# Shaping a minibinder against an ArsC family regulator

The starting design is an 84-residue minibinder that lays a four-stranded sheet against a bacterial ArsC family transcriptional regulator.

Target: MSKVQILSYSGCSTCKKALKWLGERGVDVAVRPIVDEPPTAEELARWIPASGLPVRRWLNTSGQSYRALGKARVDAASDAEVARWLTEDGKLVKRPVLVKGSRVLVGFREDDYAALFG

Starting design: GKYKFYFYLAPTKSGKYRIYWAWLNAETKELEAKASKKTFSKKEAEKIVKEIMKEIAEKAKKKGIEVLSFNVSESEKKNGKLND

Predicted structure:
């Protein structure tokens, strides 16, 4: 019934932790390569509210794309501009992003996954 | 322009709900997302979303703006703990 999609990057240790956690519990997931297939504007319009996070919490602050923007530029940008950047460069998106029905989890927190999957 | 609106009712640890919403310009793909400052009972949150949708529709009609859709969602599972 509920399809589970996870946006991930193959070299990401946090993504590996999430996939291991899901695999141990038999959760069937569709893996989406976040760099090649970043979230679309339509998806973010649905997913940002569903995540319960401001758009800035969707930014991956540990990567080269973020460093190229710089903290000052990010701080000065509008929420709309940040959202646009996320659609243009999947390296900027905090990973993994798990989507299950109307629920969206950004990053990996065991407590959040446990609450979602029971 | 042509716009889509999204609303999400997010339960909190107290059992009250926060209202999240976003709007998308379907032509330019520009989007904005907001969250309510307060939380509400489920019934209050549902009523507030319905009132906001009505206000959006009325304003859009007066300004000649097309609203393509209103999408409302909430947690599918009751009784589980959810993030604030």
């Amino acid at each position: 019934m509920s399809k589970v999609q996870i946006l991930s990057y193959s070299g990401c240790s946090t993504c590996k932790k999430a996939l291991k956690w899901l695999g141990e519990r038999g959760v069937d997931v569709a893996v989406r390569p976040i760099v090649d297939e970043p979230p679309t504007a339509e998806e973010l319009a649905r997913w940002i509210p569903a995540s319960g996070l401001p758009v800035r919490r969707w930014l991956n602050t540990s990567g080269q794309s973020y460093r190229a923007l710089g903290k000052a530029r990010v701080d000065a940008a509008s929420d709309a501009e940040v959202a646009r950047w996320l659609t243009e460069d999947g390296k900027l998106v905090k990973r993994p992003v798990l989507v299950k029905g109307s629920r969206v989890l950004v990053g990996f927190r065991e407590d959040d996954y446990a609450a979602l999957f029971g | 322009g042509k716009y889509k609106f999204y609303f999400y009712l997010a339960p909190t640890k107290s059992g009250k709900y926060r209202i999240y919403w976003a709007w998308l310009n379907a032509e330019t793909k520009e989007l904005e997302a907001k969250a309510s400052k307060k939380t509400f009972s489920k019934k209050e949150a549902e009523k507030i979303v319905k009132e906001i949708m009505k206000e959006i529709a009325e304003k859009a009609k007066k300004k000649g703006i097309e609203v393509l859709s209103f999408n409302v969602s909430e947690s599918e599972k009751k009784n589980g703990k959810l993030n604030d």

The sheet covers the target helix running through Ala41, Glu42, Ala45, Arg46, Ile48 and Pro49. The binder's Tyr6, Tyr8, Tyr20, Ala22, Leu24, Leu31 and Ala33 supply the packing. Its Lys4 forms a salt bridge with target Glu42, and its Glu74 makes a backbone hydrogen bond to target Ser102.

Every structure and every effect on binding described here is computed, not measured. Each round mutates the working design, the best so far, and is compared with it.

## 1. Position 24

What does L24V do on the second strand?

Prediction: Affinity is essentially unchanged. Valine keeps leucine's contacts with target Ala41 and Glu42 and adds Ala45, while binder Glu74 loses its hydrogen bond. Either aliphatic side chain seems adequate, and Leu24 stays.

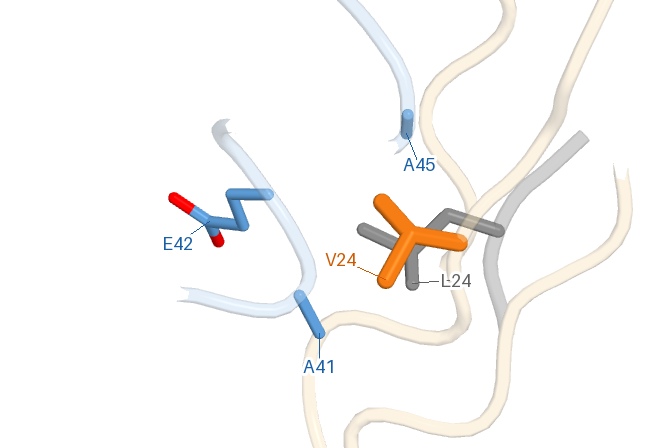
L24V beside target Ala41, Glu42 and Ala45, with the old side chain gray, the new one orange and target residues blue. In every panel, a dashed line is a polar contact in that particular model; the text counts only contacts that most of the models share.

## 2. Position 6

How does Y6R fare on the first strand?

Prediction: Affinity decreases. Tyrosine lies against target Ala45 and Arg46, whereas the arginine variant cannot be placed reliably. Trading a ring for a positive charge beside Arg46 is a plausible cause.

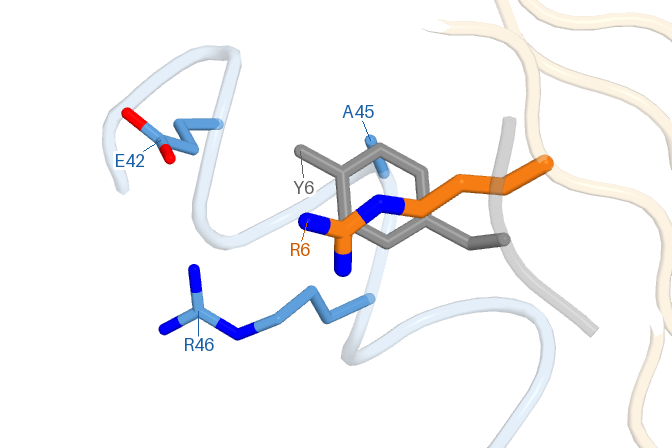
Y6R with target Glu42, Ala45 and Arg46.

## 3. Positions 29 and 83

What follows from K29R and N83H together?

Prediction: Affinity decreases, and the binding mode becomes uncertain. Binder Lys29 only grazes target Ala41, and Asn83 has no regular partner, so the contacts do not explain the loss.

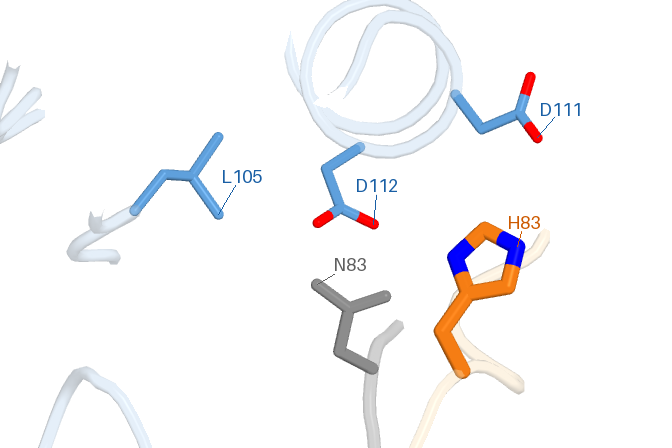
N83H with target Leu105, Asp111 and Asp112.

## 4. Positions 4, 21, 74 and 84

How does the design respond to K4V, W21F, E74I and D84N?

Prediction: Affinity decreases, with no dependable model of the complex. Valine cannot make Lys4's salt bridge to target Glu42, which may matter. Binder Glu74, bonded to Ser102, and the peripheral Trp21 and Asp84 also change, so the cause stays open.

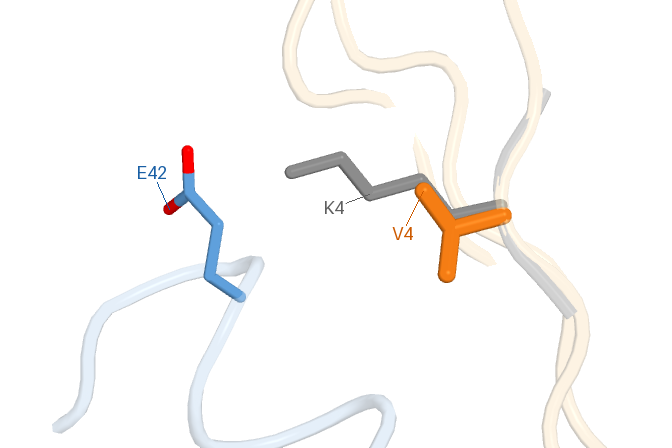
K4V with target Glu42.

## 5. Position 73

What does S73E do on the fourth strand?

Prediction: Affinity increases greatly. Serine only brushes target Ser102, but glutamate rests against it and forms a salt bridge with target Arg46. Binder Tyr8 also gains a hydrogen bond to the Ser102 backbone. Longer reach and a complementary charge probably both help. S73E joins the working design.

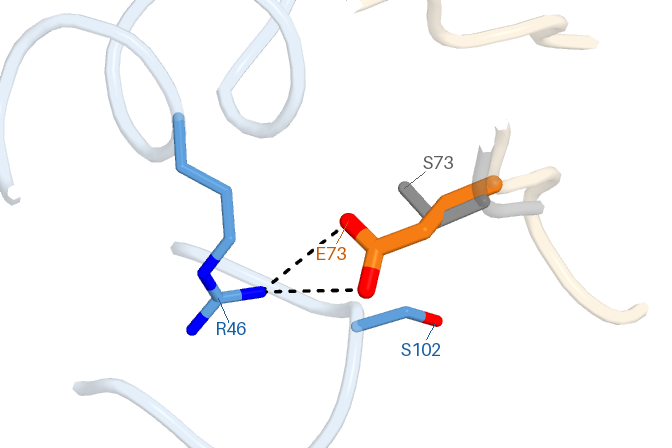
S73E with target Arg46 and Ser102.

## 6. Positions 6 and 71

What comes of pairing Y6F with N71E?

Prediction: Affinity increases. Phe6 covers target Ala45 and Arg46 as tyrosine does. Where Asn71 hardly reaches Arg46, Glu71 takes over the salt bridge from binder Glu73, although it sits near the like charge of target Glu42. This round cannot divide the credit, and both mutations are kept.

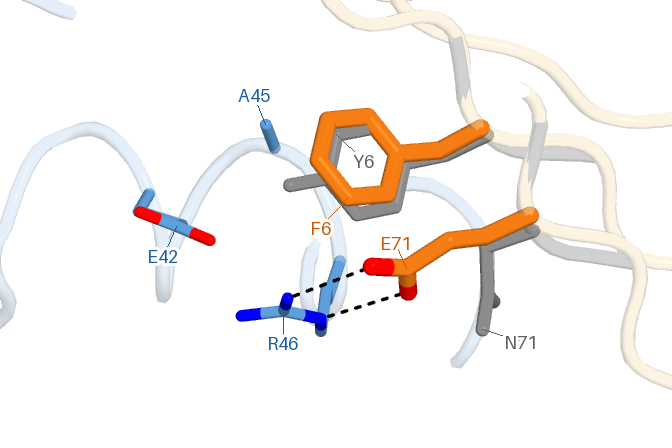
Y6F and N71E with target Glu42, Ala45 and Arg46.

## 7. Position 33

How does A33F fare on the third strand?

Prediction: Affinity decreases. Alanine meets target Ile48, and the ring adds Pro49, Val55 and Ala83. However, binder Ala22 loses Pro49, and Leu31 shifts from Ala41 to Ala45. The bulk may unsettle its neighbours, so Ala33 stays.

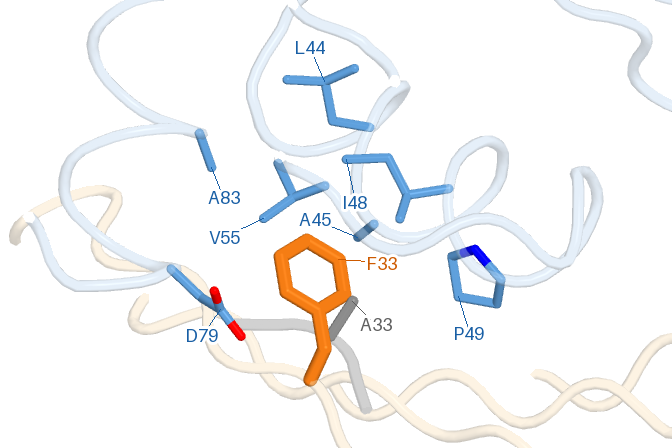
A33F with target residues including Ile48, Pro49, Val55 and Ala83.

## 8. Positions 8, 20, 31 and 71

What happens with Y8E, Y20H, L31W and E71W?

Prediction: Affinity decreases sharply, and no trustworthy arrangement emerges. The mutations replace both binder tyrosines over target Pro49, enlarge the leucine against Ala41 and Ala83, and remove the acid paired with Arg46. Any of these could contribute.

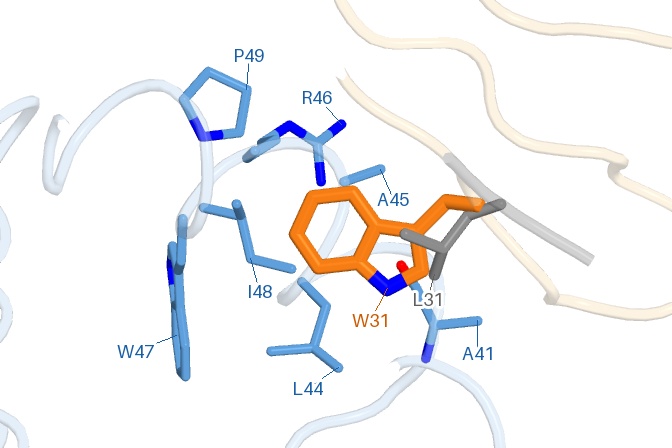
L31W laid onto the earlier design's pose, with target residues including Ala41, Leu44 and Ala45.

## 9. Positions 6, 30, 74 and 75

Where do F6L, E30R, E74Y and S75V lead?

Prediction: There is a large decrease in affinity, and the binder's placement is doubtful. Losing the ring over target Ala45 and Arg46 is one candidate cause. Binder Glu30, against Ala80, also reverses charge, while Glu74 and Ser75 have only glancing contacts to lose here.

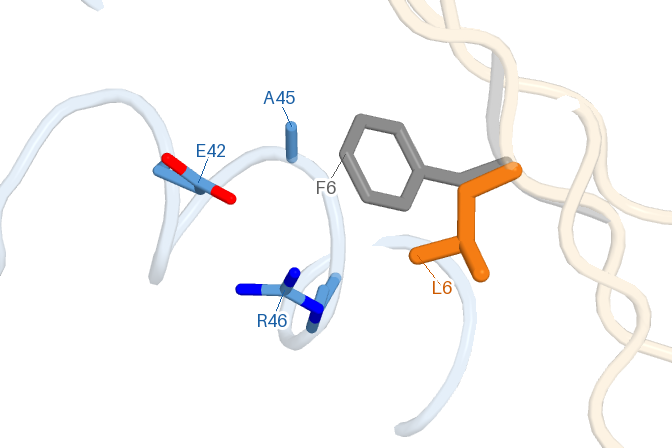
F6L laid onto the earlier design's pose, with target Glu42, Ala45 and Arg46.

## 10. Positions 8, 80, 81 and 82

What is the effect of Y8N, G80K, K81N and L82D?

Prediction: Affinity increases. Asn8 keeps tyrosine's contacts with target Pro49 and Ala50 but gives up Ser102, hydrogen bond included. Binder Leu31 gains Ala45. The three loop positions make no lasting target contact before or after, so the gain has no clear explanation. All four mutations enter the working design.

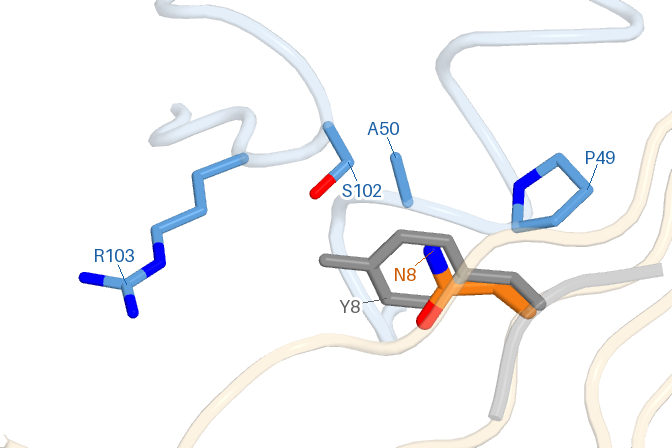
Y8N with target Pro49, Ala50, Ser102 and Arg103.

## 11. Positions 21, 32, 76 and 78

What do W21I, E32R, E76Y and K78I bring?

Prediction: Affinity decreases steeply. Ile21 and Arg32 scarcely engage the target. In a binder loop that previously just skimmed it, Tyr76 now meets Arg103, and Ile78 meets Leu105, Asp112 and Ala115. Meanwhile binder Lys4, Asn8 and Leu31 lose packing against Glu42, Ala50 and Ala41, respectively. New contacts at the edge apparently fail to compensate.

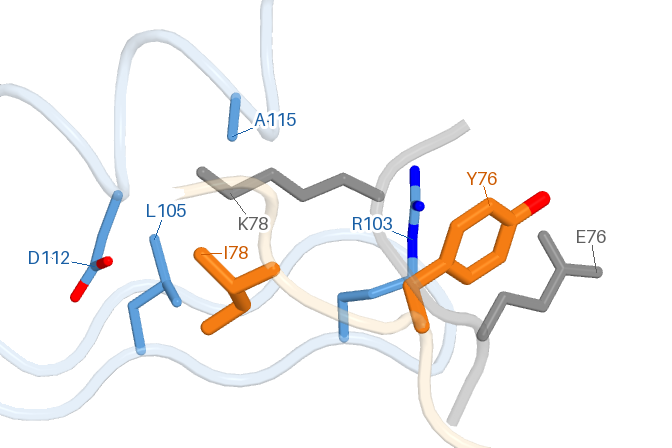
K78I and E76Y with target Arg103, Leu105, Asp112 and Ala115, the old binder laid onto the new pose.

## 12. Position 4

What does the charge reversal K4E do?

Prediction: Affinity decreases greatly. Lysine lies along target Glu42 and forms a salt bridge with it, whereas glutamate pairs with Arg46. Other contacts rearrange, with binder Leu31 losing Ala45 and Glu74 losing its hydrogen bond. This single mutation suggests that the particular pairing with Glu42 matters.

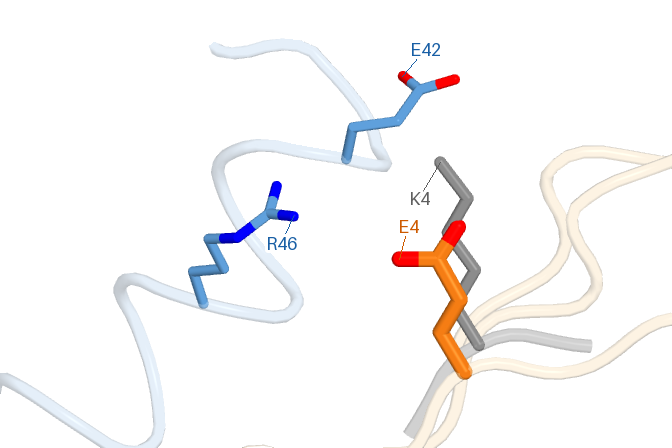
K4E with target Glu42 and Arg46.

## 13. Position 6

What if F6Y restores the original tyrosine?

Prediction: Affinity decreases. Both rings cover target Ala45 and Arg46. Binder Asn8 gains a hydrogen bond to the Pro49 backbone, but Lys4 loses packing against Glu42 and Leu31 against Ala45. The hydroxyl may disturb the fit, which suggests that Y6F contributes in round 6.

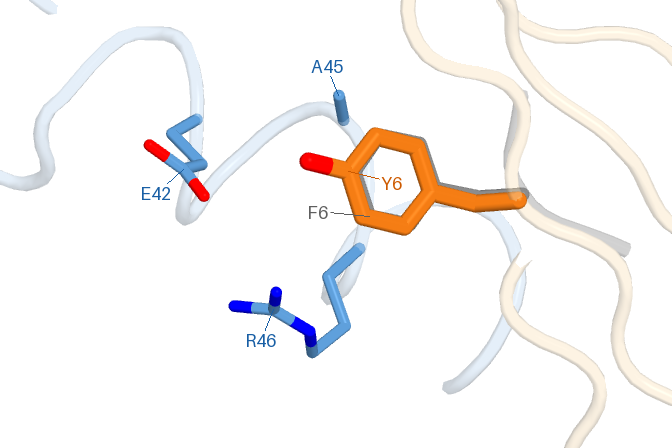
F6Y with target Glu42, Ala45 and Arg46.

## 14. Positions 4, 20, 30 and 76

How do K4N, Y20F, E30D and E76M fare?

Prediction: Affinity decreases markedly. Phe20 retains target Pro49 and Gly52, Asp30 pairs with Arg84, and Met76 settles against Arg103. Asn4 lets go of Glu42, which binder Lys29 picks up. Losing Lys4 is a reasonable suspect given round 12, though it is not isolated here.

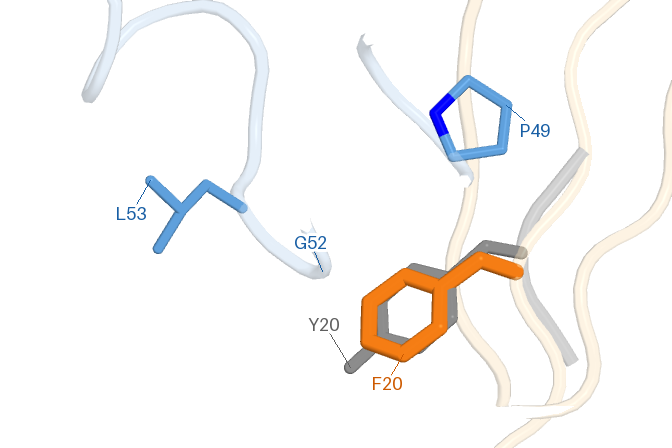
Y20F with target Pro49, Gly52 and Leu53.

## 15. Positions 24, 71, 73 and 74

What results from L24F, E71L, E73P and E74R?

Prediction: A large decrease in affinity results, and the binder shifts. Phe24 keeps target Ala41 and Glu42, but Leu71 cannot form the Arg46 salt bridge, Pro73 hardly reaches Ser102, and Arg74 loses the hydrogen bond. Stripping these acids probably loosens the fourth strand's hold, and proline may also distort it.

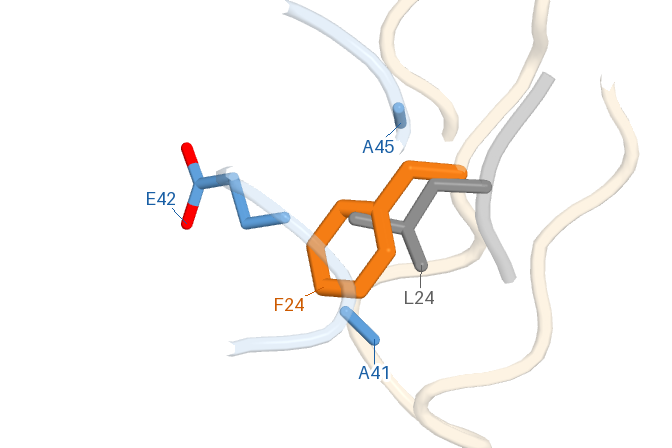
L24F with target Ala41, Glu42 and Ala45.

## 16. Position 33

How does A33F behave in the present working design?

Prediction: Affinity decreases again. The ring extends beyond target Ile48 to Pro49, Val55 and Ala83, and binder Ala22 once more loses Pro49. Lys4 also loses packing against Glu42. The repeat supports crowding as the explanation.

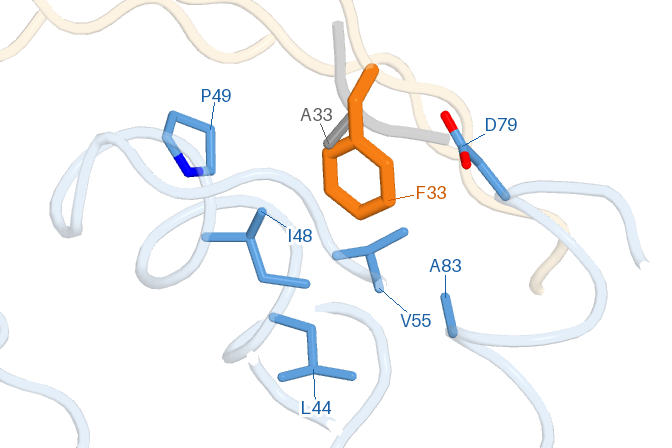
A33F with target residues including Ile48, Pro49, Val55 and Ala83.

## 17. Positions 6, 20, 74 and 76

What follows from F6M, Y20H, E74K and E76Y?

Prediction: Affinity decreases sharply. Met6 and His20 keep their predecessors' partners, and His20 adds target Leu53. Lys74 loses the Ser102 hydrogen bond, Tyr76 finds no stable partner, and binder Lys4 comes near the like charge of Arg46. No single mutation can be blamed.

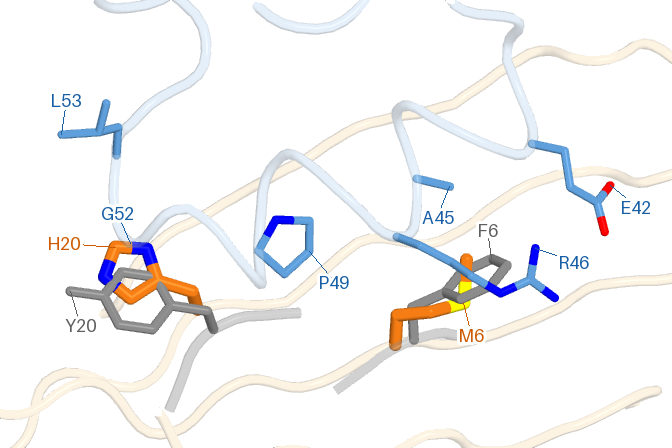
F6M and Y20H with target Glu42, Ala45, Arg46, Pro49, Gly52 and Leu53.

## What this target asks of a binder

The best design comes from round 10 and carries Y6F, Y8N, N71E, S73E, G80K, K81N and L82D. Its interface is modelled with confidence, and its predicted affinity is far above that of the start.

Final design: GKYKFFFNLAPTKSGKYRIYWAWLNAETKELEAKASKKTFSKKEAEKIVKEIMKEIAEKAKKKGIEVLSFEVEESEKKNKNDND

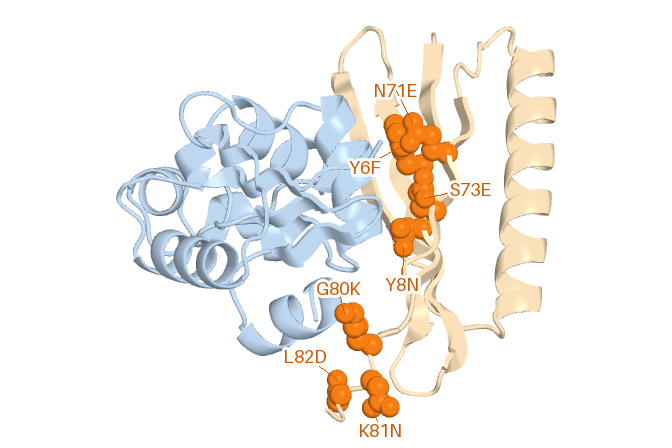
The final complex, with the target pale blue, the binder pale orange and side chains that differ from the start as orange spheres.

The predictions favor a nonpolar patch on the target helix, flanked by matched charges. Binder Lys4 answers target Glu42, and an acid on the fourth strand answers Arg46. Glu71 fills that role in the final design, while Glu73 and the Glu74 backbone bond hold Ser102.

Between the charges, they favor phenylalanine over tyrosine or arginine at binder position 6, against target Ala45 and Arg46. Leucine or valine suits position 24, and alanine suits position 33, beside Ile48. Tyr20, Ala22 and Leu31 complete the packing, though none is tested alone, and asparagine can serve at position 8.

The predictions argue against reversing the charge at position 4, adding bulk at position 33 and, less conclusively, stripping the fourth strand's acids or gaining loop contacts at the expense of the helix.